# A nanobody against a bacterial DUF2949 domain-containing protein

Target sequence: MKQEMNASHQEQLLDFLQEKLAISPKAIAMVLRLNEQNPGPLPMLLWQYGLISLEQLEQIFDWMAS

Starting nanobody, numbered sequentially along the chain: QVQLVESGGGLVQAGGSLRLSCAASGSLFSDNVMGWYRQAPGKQRELVAVIPSDGNTKYADSVEGRSTISSDNAKNTVYLQLSSLKPEDTAVYYCNAIEFGRGNPFRVTKYWGQGTQVTVSS

Predicted structure:
């Protein structure tokens, strides 16, 4: 159940990033690959590599807290 | 689980400086993201500065060049140094922490302090 919930939450987050924030699928694929090599929360990887703005980071945190 | 307590606010003349402190009690994980927000009377709360655990800080345009966010991990304390203060910086300043979920890294919990008033006189 927890593994299935995490996969569903990950899919929902990825949809939010693409549909609401217009983050490119290429950027998303890059951070997913980076996460396999150096695990970390996806928003912080996006932030670390300059792929999102401060406003977008705040919107992501608001979504993740809802 | 986590309590945040701000201090260091007050009345200061324009051009002056203040150092705000945010002491965290309880356990924070190493990947927490700390930040400062402010809310002026009649306005929406706005993000001022963010310090992630890796130290890659960012600032809102309105305070960039006039503020520094920093942390002292030994004291579980985050600071916001404000300088060249203007009357428009008058607001309640809130400390914020983002905690990523254990076992669910796609959820977060937000923690807020009580706020500390900064008043800048002309």
């Amino acid at each position: 159940m927890k593994q299935e919930m995490n996969a569903s939450h990950q899919e929902q987050l990825l949809d939010f990033l693409q549909e609401k924030l217009a983050i490119s699928p290429k950027a998303i694929a890059m951070v997913l690959r980076l996460n396999e090599q150096n695990p970390g929360p996806l928003p912080m990887l996006l932030w670390q590599y300059g792929l999102i703005s401060l406003e977008q980071l705040e919107q992501i945190f608001d979504w993740m807290a809802s | 689980q986590v309590q945040l307590v701000e201090s260091g606010g007050g009345l200061v003349q324009a051009g002056g400086s203040l150092r705000l402190s945010c002491a965290a009690s309880g356990s924070l994980f190493s990947d927490n993201v700390m930040g400062w927000y402010r809310q002026a009377p009649g306005k929406q709360r706005e993000l001022v500065a963010v310090i992630p655990s890796d130290g890659n800080t960012k600032y809102a345009d309105s305070v960039e060049g006039r503020s520094t966010i920093s942390s002292d991990n030994a004291k579980n304390t985050v600071y916001l140094q404000l300088s060249s203060l203007k009357p428009e910086d008058t607001a309640v300043y809130y400390c914020n922490a983002i905690e990523f979920g254990r076992g669910n890294p796609f959820r977060v919990t937000k923690y807020w302090g009580q706020g500390t008033q900064v008043t800048v006189s002309s």

All structures and outcomes here are computed predictions of the binding interface, not measurements.

## CDR3 and CDR2 along the target's helices

What does F100W do in the binder's CDR3? It brings a predicted loss. F100 lies against target P41, M44, F61 and M64, and tryptophan keeps all but M44. Binder V33, V50 and N56 also lose contacts, so the larger ring may shift how the whole nanobody sits. The starting sequence remains the working design.

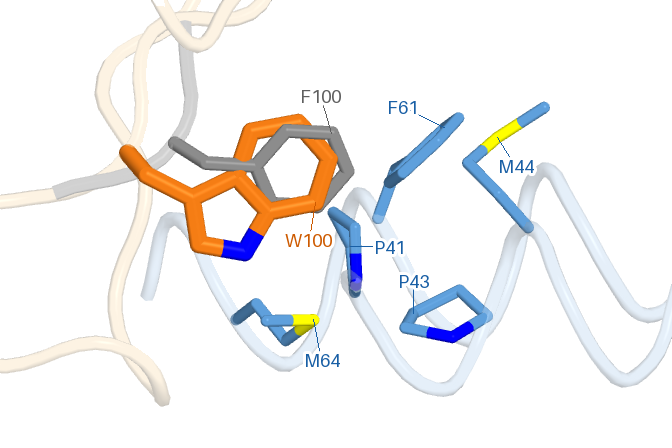
F100W near target P41, M44, F61 and M64, with the old side chain gray, the new one orange and the target's residues blue. Here and below, any dashes link polar atoms that lie close in one sampled model; the discussion ignores those that don't recur across predictions.

How do N104S and V108S fare together in CDR3? The predicted loss is large, and the complex cannot be placed reliably. In the working design, N104 hydrogen-bonds to target H9, while V108 touches target M64 and A65 and pairs its backbone with that of M64. Serine may be too short for the first job or too polar for the second.

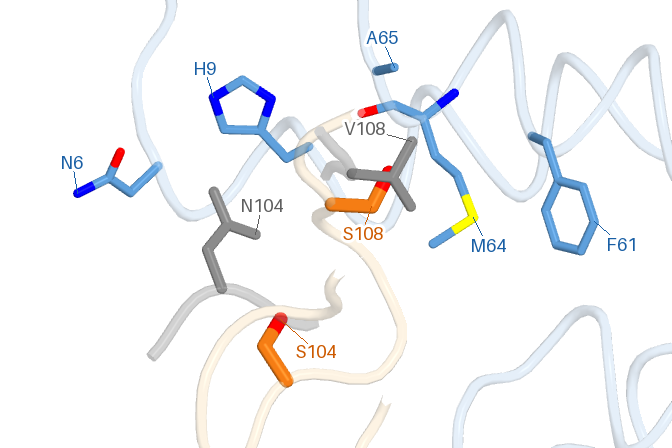
V108S and N104S near target N6, H9, M64 and A65.

What about N56A and Y59L in CDR2? This pair gives a predicted loss. N56 forms a backbone hydrogen bond with target W47, and Y59 grazes target L54. Neither replacement holds a consistent contact, and binder V50 slips off L54. CDR2 seems to loosen, though either edit could be responsible.

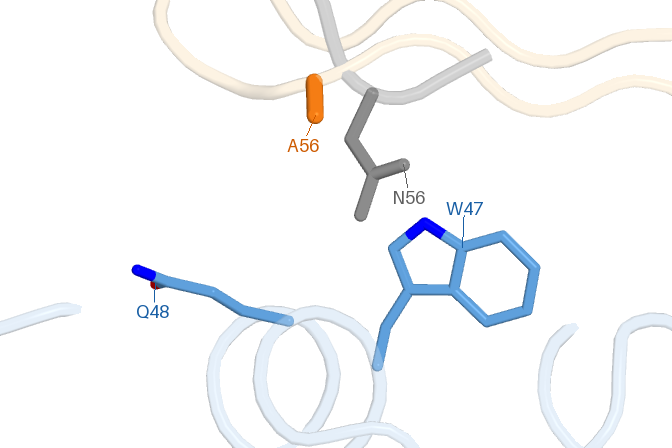
N56A beside target W47 and Q48.

How does CDR3 respond to I98F, R107G and K110N? A large predicted loss follows, with no trustworthy pose. Before the edits, I98 rests on target F61, R107 is peripheral, and K110 touches target F61 and A65 while forming a salt bridge with D62. Asparagine cannot supply that charge, but crowding at 98 or a floppier loop at 107 could also matter.

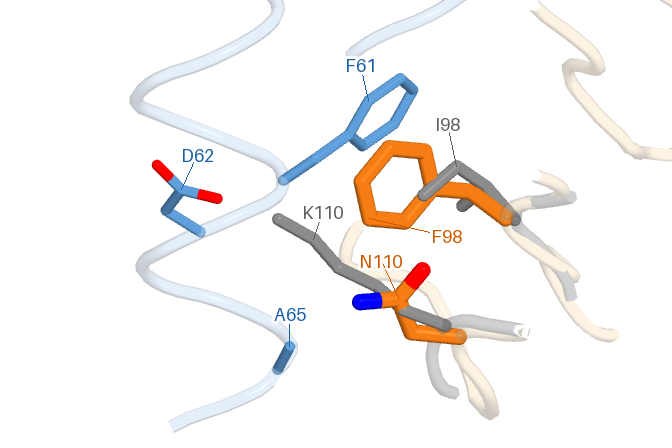
K110N and I98F, laid onto the earlier design's pose, near target F61, D62 and A65.

What happens with V33A in CDR1, plus I98Q and P105L in CDR3? The design suffers a large predicted loss, and its placement is uncertain. V33 normally meets target M44 and F61, I98 shares F61, and P105 only brushes the target. Less nonpolar cover for F61 is a plausible cause, as is the removal of a loop-stiffening proline.

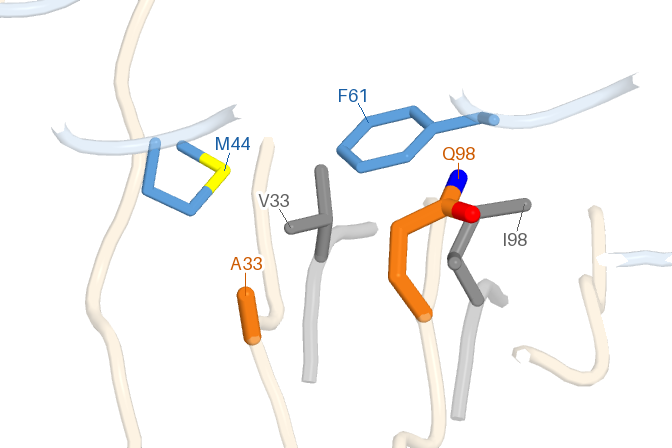
V33A and I98Q beside target M44 and F61.

## Around target H9, P41 and M44

What comes of I98V and F106Q in CDR3? They produce a large predicted gain. V98 keeps isoleucine's contact with target F61. F106 lay against target N6, H9, Q10 and L42, whereas Q106 nestles among Q10, L13, P41 and L42. It hydrogen-bonds to the backbone of target G40 and L42, and makes a backbone hydrogen bond with H9.

Binder P105 now settles on target G40 and P41, while G103 and N104 give up their bonds to target N6 and H9. Glutamine's amide can both donate and accept hydrogen bonds, which probably suits this exposed backbone, although neither edit is tested alone. Both are carried into the working design.

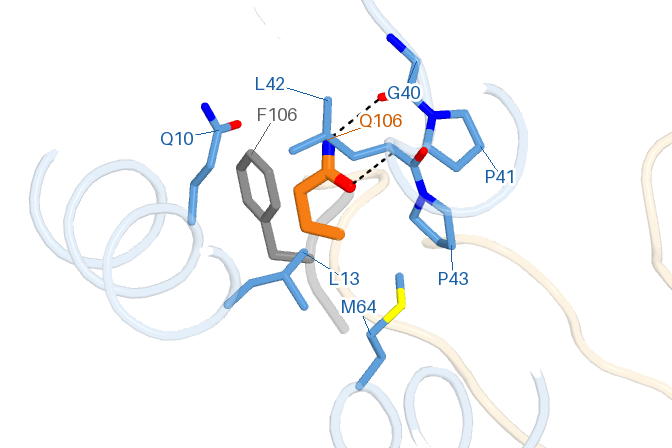
F106Q among target Q10, L13, G40, P41 and L42.

What does R107Y do next door? The result is a large predicted loss. Tyrosine leans on target H9 as arginine does, but its neighbors move: binder P105 leaves target G40, and Q106 loses its G40 bond and P41 contact. New contacts from F100 to target P43 and from Q106 to H9 do not compensate. The rigid ring may pull the loop out of position.

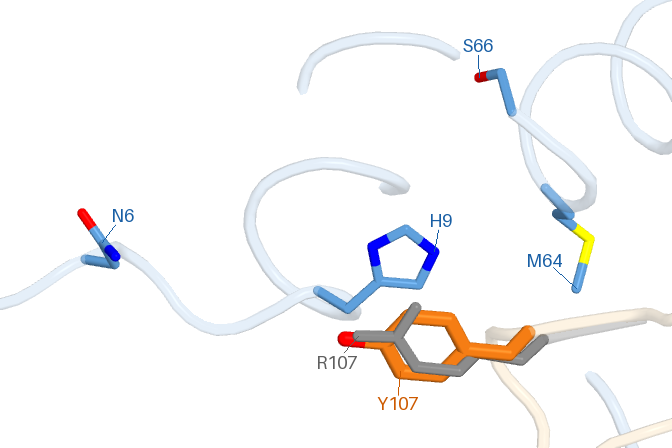
R107Y near target N6, H9, M64 and S66.

How do P52F in CDR2 and F100I and N104H in CDR3 combine? They give a large predicted loss and no dependable model of the complex. In the working design, P52 sits against target M44 and W47, F100 covers the nonpolar patch beside M44, and N104 hardly reaches the target. Added bulk at 52 or the missing ring at 100 might spoil the fit.

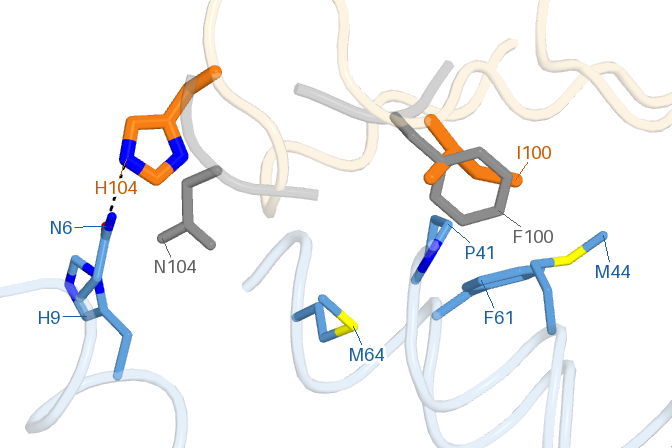
F100I and N104H near target H9, P41, M44, F61 and M64.

What follows from F100W, P105F and K110R in CDR3? The predicted loss is large. W100 keeps target P41 and M44 but lets go of F61 and M64. F105 adds target P39 to proline's contacts, and R110 forms salt bridges with target E58 as well as D62.

Binder Y37 and Q106 gain hydrogen bonds, yet Q106 loses target L13 and its bond to G40, and binder L47 leaves target E58. The additions apparently cannot offset the disturbance at 100 and 106.

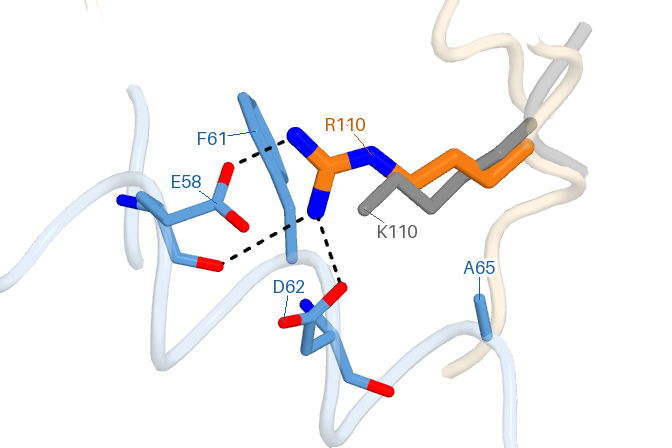
K110R near target E58, F61, D62 and A65.

What about K58M in CDR2 with Q106I in CDR3? This design shows a large predicted loss, with its binding pose unresolved. K58 ordinarily lies on target W47, and Q106 bonds to the target backbone at G40 and L42. Isoleucine's side chain cannot make those bonds, a likely explanation, though K58M may contribute.

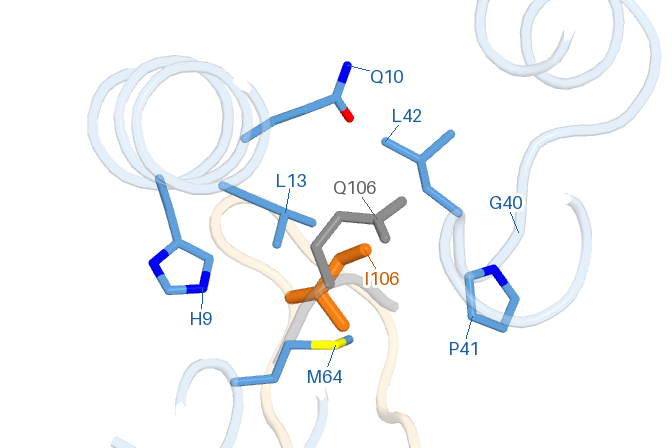
Q106I, laid onto the earlier design's pose, near target H9, Q10, L13, G40 and L42.

## CDR2 at target W47, and the CDR3 loop

What does P52S do in CDR2? It earns a predicted gain. Proline touches target M44 and W47, and serine keeps only W47. Around it, binder V33 reaches W47, while K58 meets target S53 and hydrogen-bonds to the backbone of I52. Binder N56 loses its backbone bond with W47. Removing proline's constraint may let CDR2 settle more closely, and S52 joins the working design.

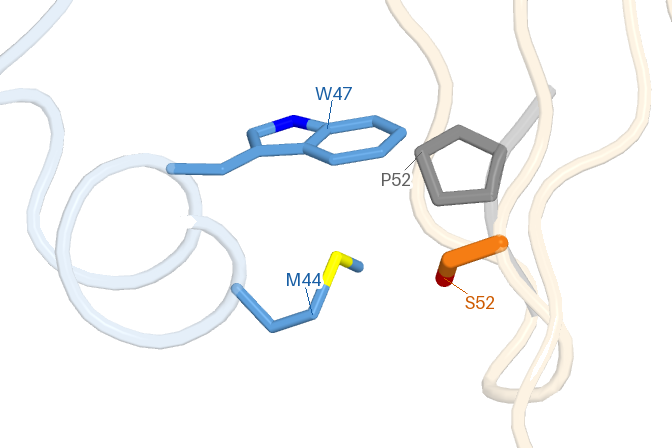
P52S beside target M44 and W47.

How do Q106L and R107N fare in CDR3? A large predicted loss results. Leucine touches target N6, H9 and Q10 but has none of glutamine's hydrogen bonds, and N107 only skims the H9 that arginine leaned on. Binder P105 leaves target G40, and V108 and K58 lose their bonds to target M64 and I52. This fits a need for an amide at 106, though R107N may share the blame.

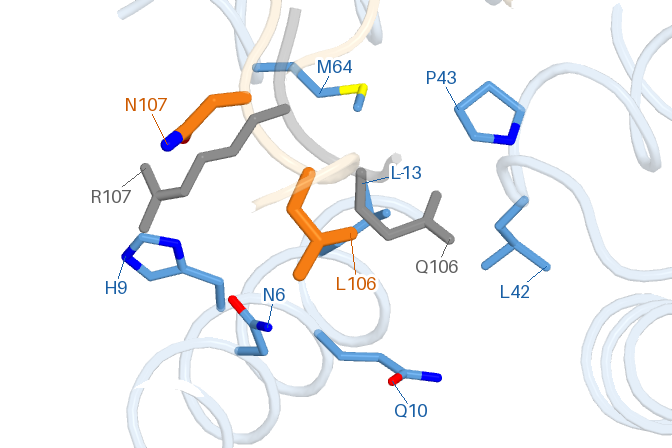
Q106L and R107N near target N6, H9, Q10, L13 and L42.

What is the effect of I51V in CDR2 with F100Y and R107L in CDR3? It is a large predicted loss, and no pose can be trusted. I51 has only a glancing contact with target W47, whereas F100 sits in the nonpolar patch and R107 rests on target H9. A hydroxyl in that patch or a branched side chain at 107 could be unwelcome.

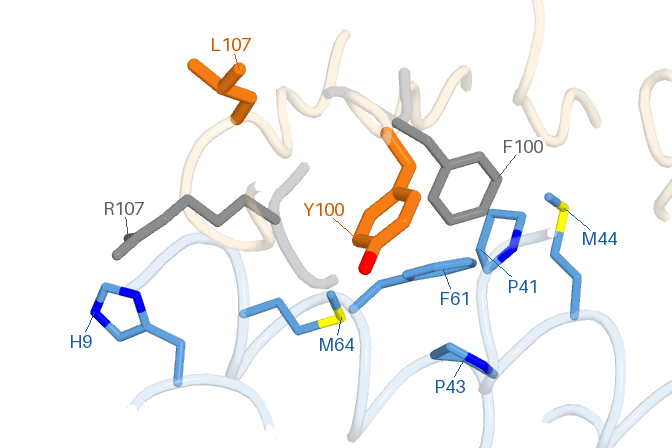
F100Y and R107L near target H9, P41, M44, F61 and M64.

What do L28F in CDR1 and G103R and V108A in CDR3 bring? Together they yield a predicted gain. Neither residue at 28 engages the target consistently, and R103 just grazes target N6 where glycine had no lasting contact. A108 drops target A65 but keeps the M64 contact and backbone bond, while binder K110 now also presses against target D62. The contacts do not clearly explain the gain. All three edits enter the working design.

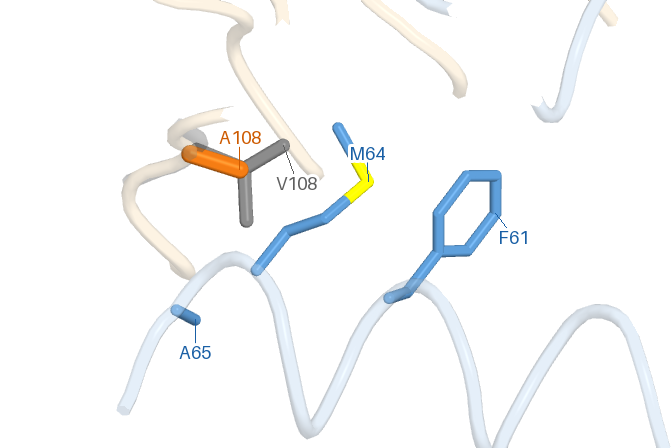
V108A near target F61, M64 and A65.

## Side chains near target N6, H9, W47 and L54

What happens with Y59I in CDR2 and R107Q in CDR3? The prediction is essentially unchanged. Isoleucine brushes target L54 as tyrosine does, and glutamine preserves the contact with target H9. A long, flexible side chain at 107 may matter more than a charge. The working design keeps Y59 and R107.

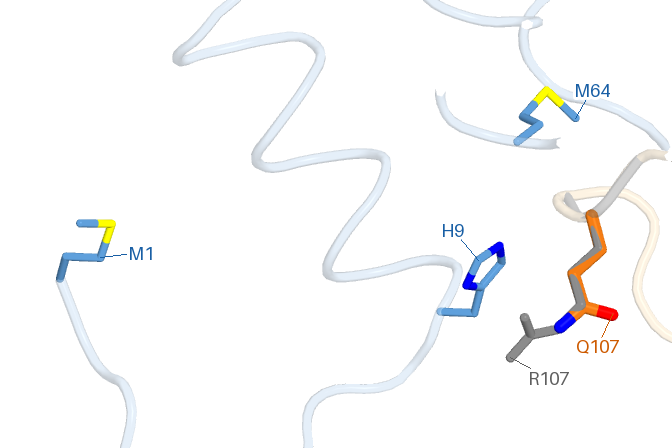
R107Q near target M1, H9 and M64.

What does R103S do in CDR3? It makes no appreciable predicted difference. Arginine's faint contact with target N6 disappears, which suggests that this side chain contributes little. R103 stays.

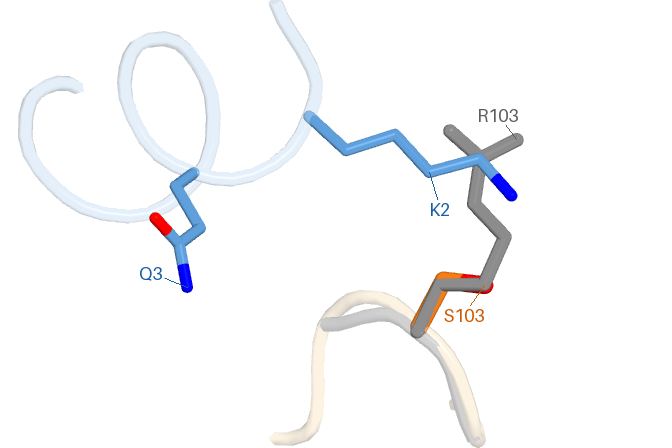
R103S near target K2 and Q3.

And S52N in CDR2? The design comes out about level in the predictions. Asparagine touches target W47 just as serine does, so either modest polar residue appears to fit. The working design retains S52.

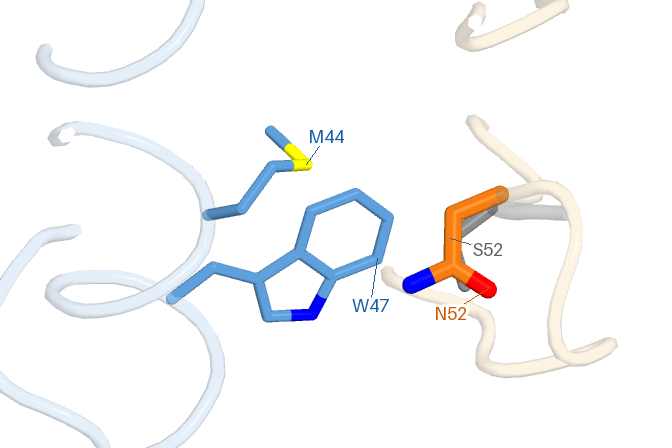
S52N beside target M44 and W47.

## The whole interface

The best design carries L28F, P52S, I98V, G103R, F106Q and V108A. It shows a large predicted gain over the start, with a confidently modelled interface.

Final sequence: QVQLVESGGGLVQAGGSLRLSCAASGSFFSDNVMGWYRQAPGKQRELVAVISSDGNTKYADSVEGRSTISSDNAKNTVYLQLSSLKPEDTAVYYCNAVEFGRRNPQRATKYWGQGTQVTVSS

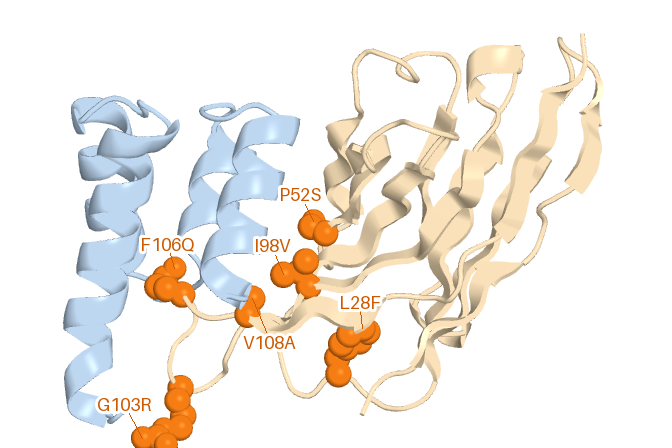
The final complex, with the target pale blue, the binder pale orange and the side chains that differ from the start as orange spheres.

The predictions favor nonpolar cover for the target's P41, M44, F61 and M64, supplied by phenylalanine at binder position 100, with valines at 33 and 98 against F61. Beside this patch, they favor glutamine at 106 to bond with the target backbone at G40 and L42. Binder P105 lies alongside, and a long, flexible arginine or glutamine at 107 rests on target H9. Alanine at 108 is enough to keep the backbone pairing with target M64, and lysine at 110 meets the charge of target D62.

Around target W47 and L54, the models favor serine or asparagine at binder position 52, with V50, N56 and K58 close by and framework Y37 and L47 on target E58. Positions 59 and 103 seem to contribute little directly.

The predictions argue against tryptophan at 100 and tyrosine at 107, each of which loses on its own. From combined edits, they also caution against other replacements for F100, nonpolar side chains at 106, and any added contact that comes with displacing Q106 from the target's backbone.